Engineer: The target is an ASCH domain-containing protein from Bacteroidota: MSKKKNLTLSIKQVYFDEILAGTKKIETREIRPKNVHRYCRVDEEGYVIEDEETGNILPVEYDTITFLTGAYKGTRPRMVVKVERADIFLLVDEETGELIILQDEKGKDYNAAIIEYSLGEIISRP

The starting design is an 80-residue minibinder: MSVVEEILERVRRLKERQPGISDEFVRRFPRFLRENRELLESPEGFRELRRRFRKELREYDGEGVLYRRVIHIIKQVVNR

Folding the sequences together gives this model.
């Protein structure tokens, strides 16, 4: 039997409610050096893996996202939502057309990037 | 200005804005691009160019930041 893979994310109540109401269809997360392993497939040397045909960065494939809201300690409302697609984008400066470069807390450069999860069916309601 | 020369100029400007870019990369990239210029002519060629870049220049790129920037520049110049 294949195993379902789930990602758990904390989200503000307002966005939780929008997903539940069906008005928010895309969840966006920033990719940073410390969280690249959560969102991007990496090889044994730690480099992100790209689609050979397109050059696009390949995401970790999650079947579902569990969204948690409310206070971190205590009863947190939750829902489970199917992931229809994940897309990773490098951010571009609209005026220059160049990739945006950020620095981590140690001053090392990294490419500004996001992941967009296209949300599908709500599998488990709060 | 030729496609190759425009790419080389843009990459040189990256070094001016980002001094942390490896001097070794800046020295090696022009030869790499000129030796592989024919690969800029088709999508199939461009896939091979990316493969060769990763094989030949990745060690001078540190965290892979430069690979993405250079590939982005090449796409912009070629697809004008």
């Amino acid at each position: 039997m294949s195993k379902k893979k789930n990602l758990t994310l904390s989200i503000k109540q307002v966005y939780f409610d929008e997903i539940l109401a069906g008005t928010k269809k895309i969840e966006t997360r920033e990719i940073r050096p410390k969280n690249v392993h959560r969102y991007c497939r990496v090889d044994e040397e730690g480099y992100v893996i790209e689609d050979e045909e397109t050059g696009n960065i390949l995401p970790v494939e999650y079947d579902t996202i569990t969204f948690l809201t409310g206070a971190y300690k205590g009863t947190r409302p939750r829902m489970v939502v199917k992931v229809e697609r994940a897309d990773i984008f490098l951010l571009v400066d609209e005026e220059t057309g160049e990739l945006i470069i950020l620095q981590d807390e140690k001053g090392k450069d990294y490419n500004a990037a996001i992941i967009e999860y296209s949300l599908g069916e709500i599998i488990s309601r709060p | 200005m030729s496609v190759v020369e425009e790419i080389l100029e843009r990459v040189r400007r990256l070094k001016e804005r980002q001094p942390g870019i490896s001097d070794e990369f800046v020295r090696r990239f022009p030869r790499f691009l000129r030796e592989n210029r024919e690969l800029l002519e088709s999508p199939e060629g461009f896939r091979e160019l990316r493969r060769r870049f990763r094989k030949e220049l990745r060690e001078y790129d540190g965290e892979g930041v430069l690979y993405r920037r250079v590939i982005h520049i090449i796409k912009q110049v070629v697809n004008r």

How does it sit?

Analyst: All structures and outcomes here are computed, not measured. The binder leans mainly on helices 3 and 4. From helix 3, Arg47, Arg50, Arg54 and Arg58 form salt bridges with an acidic stretch of the target: Asp43, Glu45, Glu50, Glu52 and Glu53. Helix 4 also meets the target's Glu50, and lies against its Ile57, Leu90, Leu99, Ile101 and Tyr110. Elsewhere, binder Arg17 pairs with target Glu98, and binder Glu63 with target Lys108.

Engineer: On helix 4, the binder's Arg69 rests against target Ile101. What does p.Arg69Gln do?

Analyst: The modelled interface improves, and this becomes the best design so far. Gln69 still touches Ile101, though binder Val65 loses contact with target Tyr110. A shorter, neutral side chain may suit this hydrophobic neighbour, but the contacts show no clear cause.

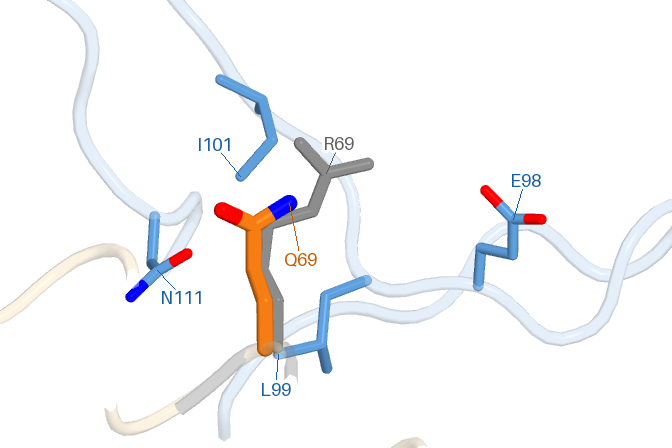
The p.Arg69Gln site with target Glu98, Leu99, Ile101 and Asn111; in close-ups, the old side chain is gray, the new one orange and target residues blue. These views use one predicted model apiece and draw its polar contacts as dashes; a bond that most other predictions lack is treated as absent in the text.

Engineer: With Gln69 in place, what about p.Arg47Tyr? That helix 3 arginine lies against target Glu53.

Analyst: It is predicted to impair binding. Tyr47 touches and hydrogen-bonds to target Glu52 instead. Binder Val65 gains packing, but the Arg58 salt bridge to target Asp43 and backbone hydrogen bonds to target Tyr47 and Asn111 disappear. The ring may shift how the binder sits.

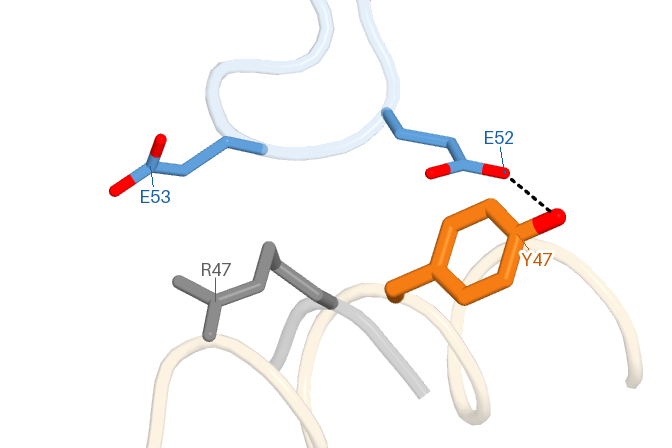
The p.Arg47Tyr site beside target Glu52 and Glu53.

Engineer: Binder Arg68, on helix 4, pairs with target Glu50, hydrogen-bonds to the Gly55 backbone and touches Ile57 and Leu90. How does p.Arg68Glu fare?

Analyst: The modelled interface holds about level, so the mutation is not kept. Glu68 still touches Leu90 but brings a like charge near target Glu50, while binder Gln18 gains contact with target Ile101. Tolerance of a charge reversal suggests that the original salt bridge adds little overall.

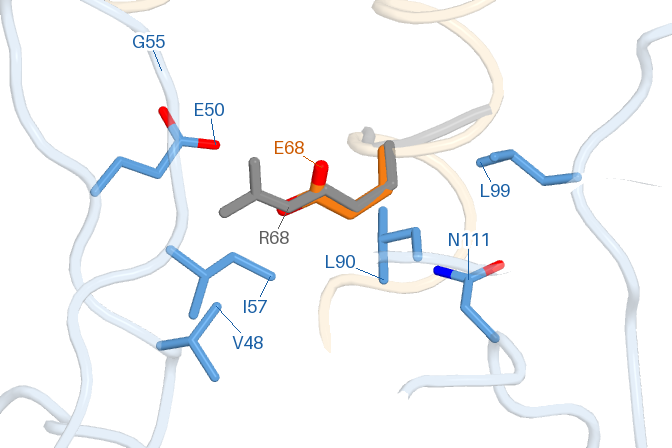
The p.Arg68Glu site with target Glu50, Gly55, Ile57 and Leu90.

Engineer: On helix 3, binder Arg50 forms a salt bridge with target Glu50 and a hydrogen bond to the Glu52 backbone. What happens with p.Arg50Glu?

Analyst: The modelled interface deteriorates sharply. No reliable placement emerges, so there are no new contacts to describe. An acid facing this acidic loop would probably be repelled, besides giving up both interactions.

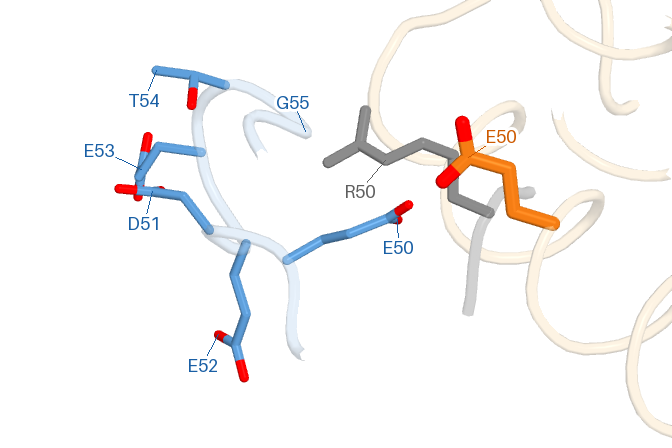
The p.Arg50Glu site at the target loop from Glu50 to Gly55.

Engineer: And p.Arg50Asn, replacing the same arginine with a neutral amide?

Analyst: Predicted binding is severely impaired, and the binder's position is again uncertain. Asparagine adds no negative charge, so repulsion cannot be the whole explanation. Losing arginine's charge and reach may be enough.

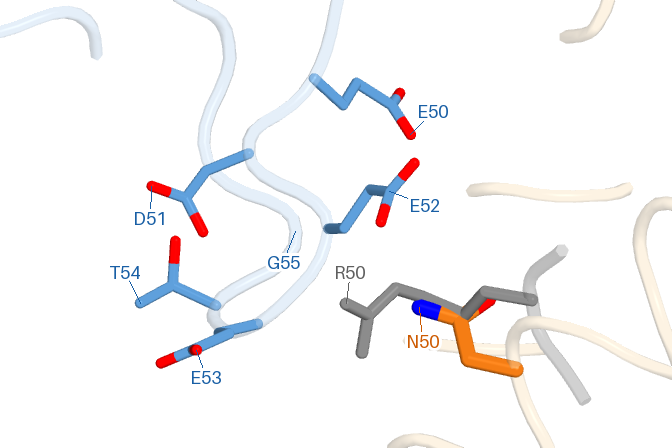
The p.Arg50Asn site near target Glu50, Asp51 and Glu52.

Engineer: Binder Tyr67, on helix 4, lies against target Glu50 and hydrogen-bonds to it. What comes of p.Tyr67Asp?

Analyst: A large deterioration of the modelled interface, with no trustworthy arrangement of the complex. Aspartate removes both the ring and its hydrogen-bond donor, and would put one carboxylate near another. Any of these could contribute.

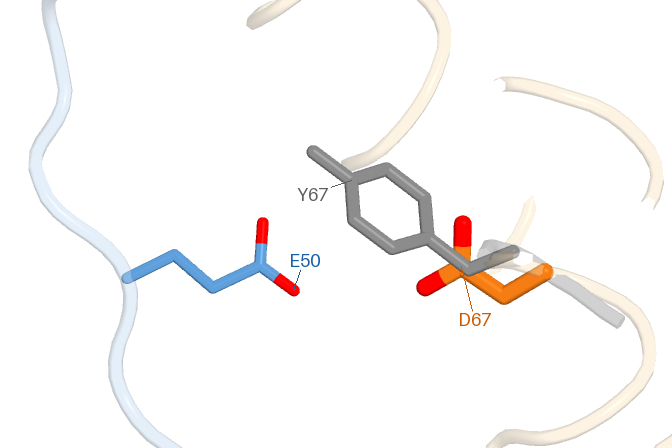
The p.Tyr67Asp site with target Glu50.

Engineer: What about p.Arg50Ser, putting a small hydroxyl where the binder's arginine holds target Glu50 and Glu52?

Analyst: It is predicted to impair binding greatly, and the complex cannot be placed with confidence. Serine can donate a hydrogen bond, but it is uncharged and probably too short to reach these partners.

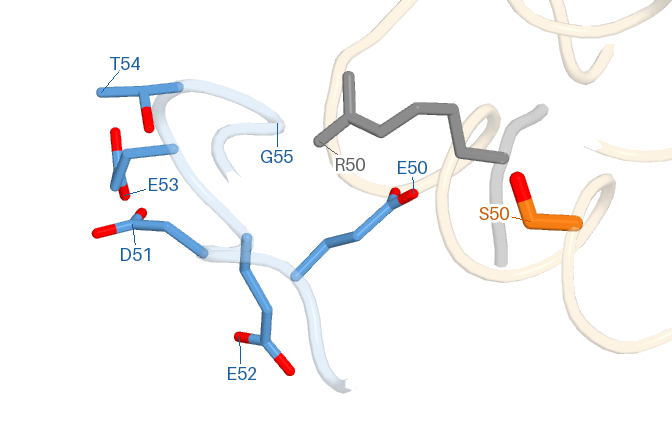
The p.Arg50Ser site near target Glu50, Glu52 and Glu53.

Engineer: Gly62 lies in the binder loop before helix 4, where its backbone hydrogen-bonds to target Tyr47. How does p.Gly62Leu do?

Analyst: The modelled interface deteriorates. Leu62 finds no lasting partner, and binder Arg50 and Arg68 both lose their salt bridges to target Glu50, although Arg68 picks up target Asn111. Glycine may permit a loop shape that leucine disfavors, with effects spreading to the neighbouring helices.

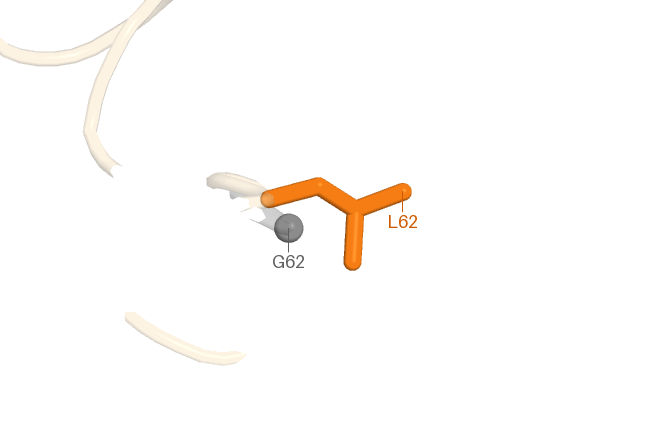
The p.Gly62Leu site, with no target residue near enough to draw.

Engineer: Would p.Arg50Met, with a long, flexible side chain, stand in for the binder's arginine at target Glu50 and Glu52?

Analyst: Predicted binding falls steeply. Met50 makes no consistent contact with the target. Binder Arg68 also lets go of target Gly55 and Ile57, while Val65 and Gln69 find new contacts. Length without charge or a hydrogen-bond donor appears insufficient.

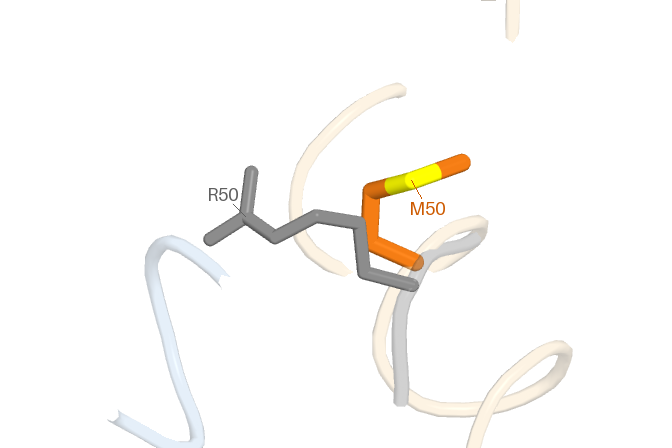
The p.Arg50Met site, with the old binder laid onto the new pose and no target residue near enough to draw.

Engineer: Then p.Arg50Gln, offering that same acidic loop a fairly long side chain that can donate hydrogen bonds?

Analyst: Here too the modelled interface deteriorates greatly. Gln50 has no stable hold on the target, and helix 4 contacts shift, with binder Gln69 leaving target Ile101. Acidic, polar and hydrophobic replacements all fare poorly, which suggests that arginine's positive charge and reach together anchor the pose.

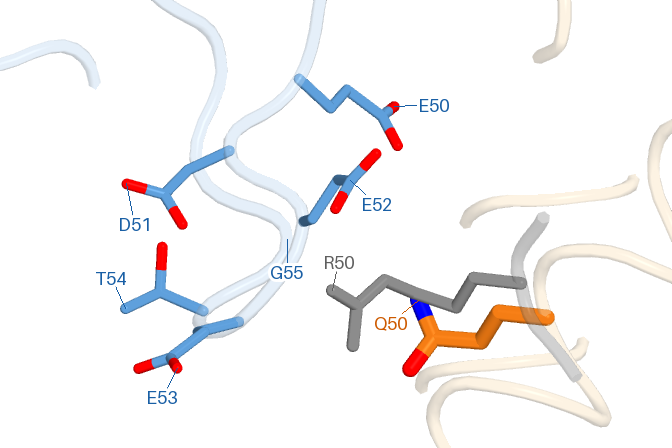
The p.Arg50Gln site at the target loop from Glu50 to Gly55.

Engineer: With p.Tyr67Phe, the binder keeps the ring that lies on target Glu50 but drops the hydroxyl. What follows?

Analyst: The mutation is predicted to impair binding, though less than aspartate there. Phe67 only grazes Glu50, and binder Arg50 loses its salt bridge to that residue, despite extra packing by Val65. The hydroxyl may help hold the glutamate where the arginine can meet it.

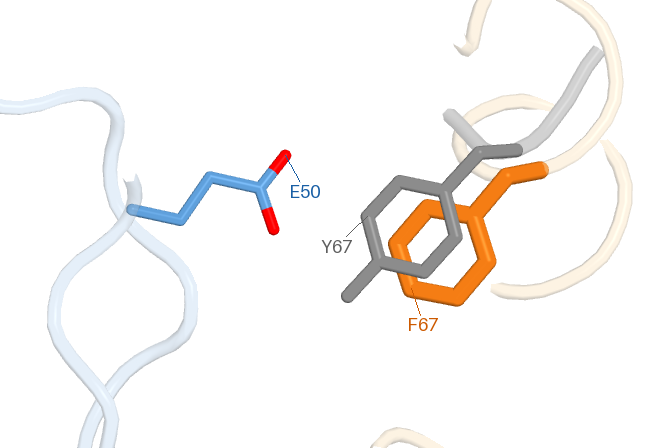
The p.Tyr67Phe site with target Glu50.

Engineer: Further along helix 4, binder His72 hydrogen-bonds to the backbone of target Gly97 and touches Leu99. What about p.His72Phe?

Analyst: Predicted binding is essentially unchanged, so histidine stays. Phe72 gives up the hydrogen bond but lies against target Val92 as well as Leu99. The added hydrophobic contact plausibly offsets the lost polar one.

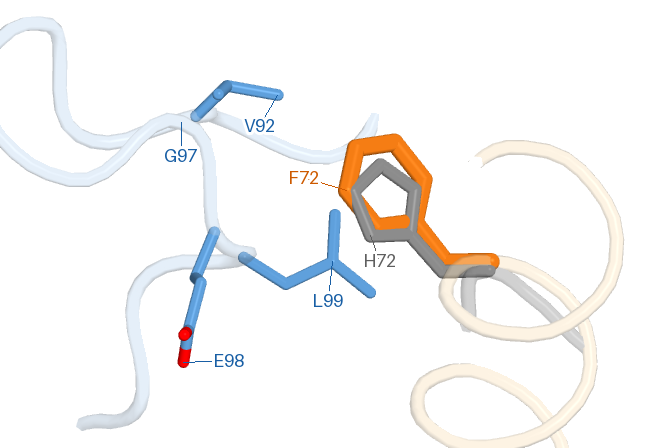
The p.His72Phe site with target Val92, Gly97, Glu98 and Leu99.

Engineer: How does p.Arg68Phe fare, replacing the binder arginine that contacts target Glu50, Gly55, Ile57 and Leu90?

Analyst: It is predicted to improve binding, and joins Gln69 in the best design so far. Phe68 nestles against target Val48, Glu50, Ile57 and Leu90. Binder Gln69 gains hydrogen bonds to target Asn111 and the Leu99 backbone, and binder Gln18 reaches target Ile101. This largely hydrophobic patch seems to reward a ring more than either charge, which fits glutamate making little difference.

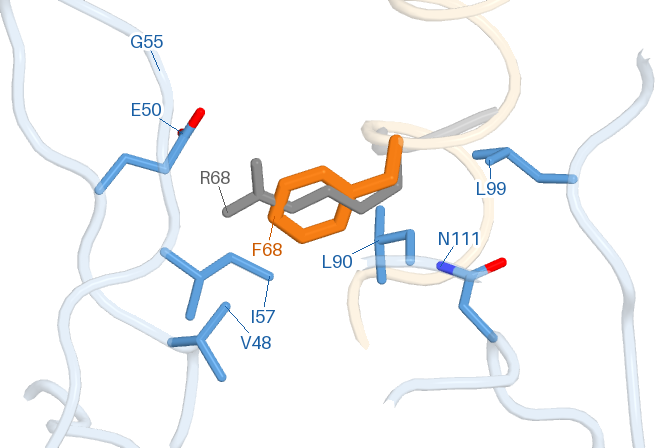
The p.Arg68Phe site with target Val48, Glu50, Ile57 and Leu90.

Engineer: In that design, binder Arg47 touches target Glu53 and forms a salt bridge with it. What does p.Arg47Ala do?

Analyst: The modelled interface is much the same, and the mutation is not carried forward. Ala47 just brushes target Glu52. Binder Arg50 loses its salt bridge to target Glu50 but gains a hydrogen bond to the Glu53 backbone, and binder Arg51 meets Glu52. Neighbouring arginines apparently compensate, so Arg50 may have more than one way to grip this loop. Tyrosine's cost at position 47 may owe more to its ring than to lost charge.

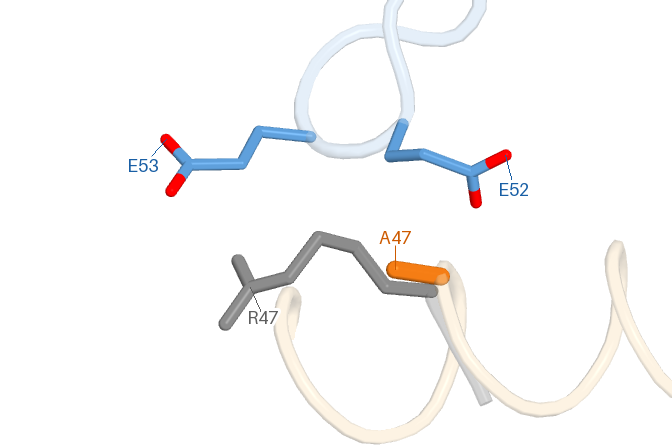
The p.Arg47Ala site beside target Glu52 and Glu53.

Engineer: Binder Leu57, on helix 3, has no regular contact with the target. What about p.Leu57Phe?

Analyst: The modelled interface deteriorates severely. Phe57 makes no lasting contact either, yet binder Arg54 loses its salt bridge to target Glu52, and binder Val65 its backbone hydrogen bond to target Asn111. The contacts hardly explain so large an effect; the ring might disturb the binder's own helix packing.

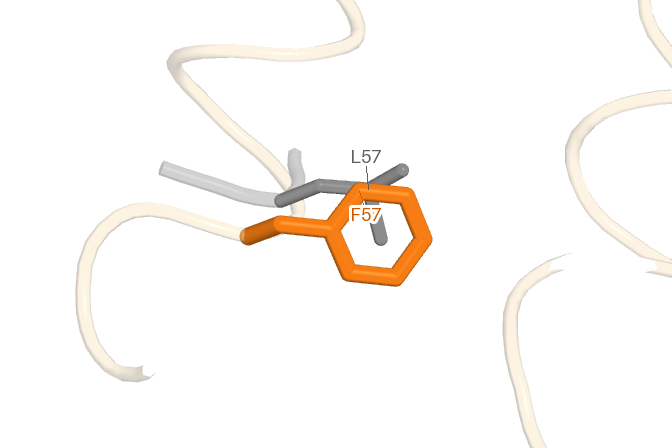
The p.Leu57Phe site, with no target residue close enough to show.

Engineer: Binder Gln69 now touches target Leu99 and Ile101, and hydrogen-bonds to Asn111 and the Leu99 backbone. What happens with p.Gln69Phe?

Analyst: Binding is predicted to weaken. Phe69 lies against target Glu98, Leu99 and Ile101, but both hydrogen bonds are gone, and extra packing apparently cannot repay them. Since glutamine also outdoes arginine, this spot seems to prefer a moderately sized, neutral polar side chain.

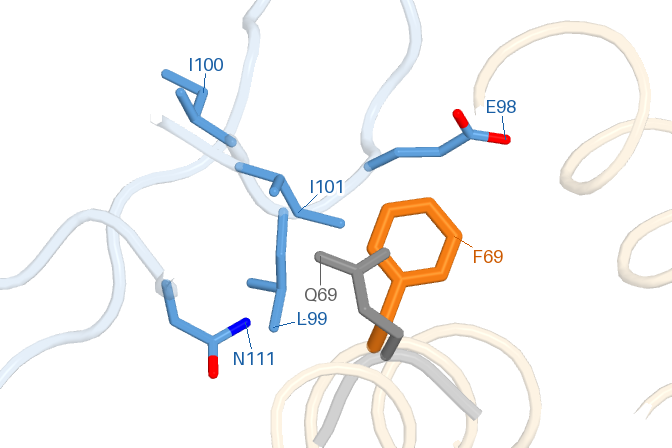
The p.Gln69Phe site with target Glu98, Leu99, Ile101 and Asn111.

Engineer: Which design is best overall?

Analyst: The p.Arg68Phe/p.Arg69Gln mutant, whose interface is confidently modelled and whose predicted binding is greatly improved over the start.

Its sequence is: MSVVEEILERVRRLKERQPGISDEFVRRFPRFLRENRELLESPEGFRELRRRFRKELREYDGEGVLYFQVIHIIKQVVNR

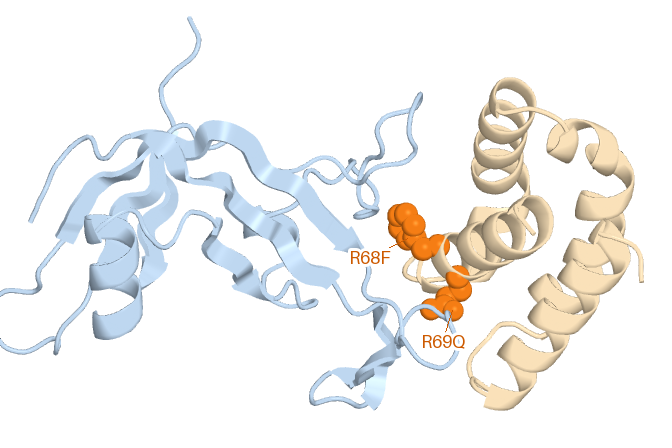
The whole final complex, with the target pale blue, the binder pale orange and side chains that differ from the start as orange spheres.

Engineer: So what does this target want from a binder?

Analyst: The predictions favor a long, positive side chain and a hydrogen-bond donor at the target's acidic loop around Glu50, supplied by binder Arg50 and Tyr67. Beside them, they favor a hydrophobic ring at binder position 68, covering target Val48, Ile57 and Leu90, and a neutral amide at 69, reaching target Leu99, Ile101 and Asn111. The salt bridges from binder Arg54 and Arg58 are present in the best design, but no mutant tests them directly.

There is some freedom at binder position 47, which tolerates alanine, and at 72, which accepts histidine or phenylalanine. The predictions argue against neutral or acidic residues at 50, losing the hydroxyl at 67, and aromatic rings at 47 or 69. They also favor leaving binder Gly62 and Leu57 alone, since added bulk there costs contacts elsewhere even without a steady touch on the target.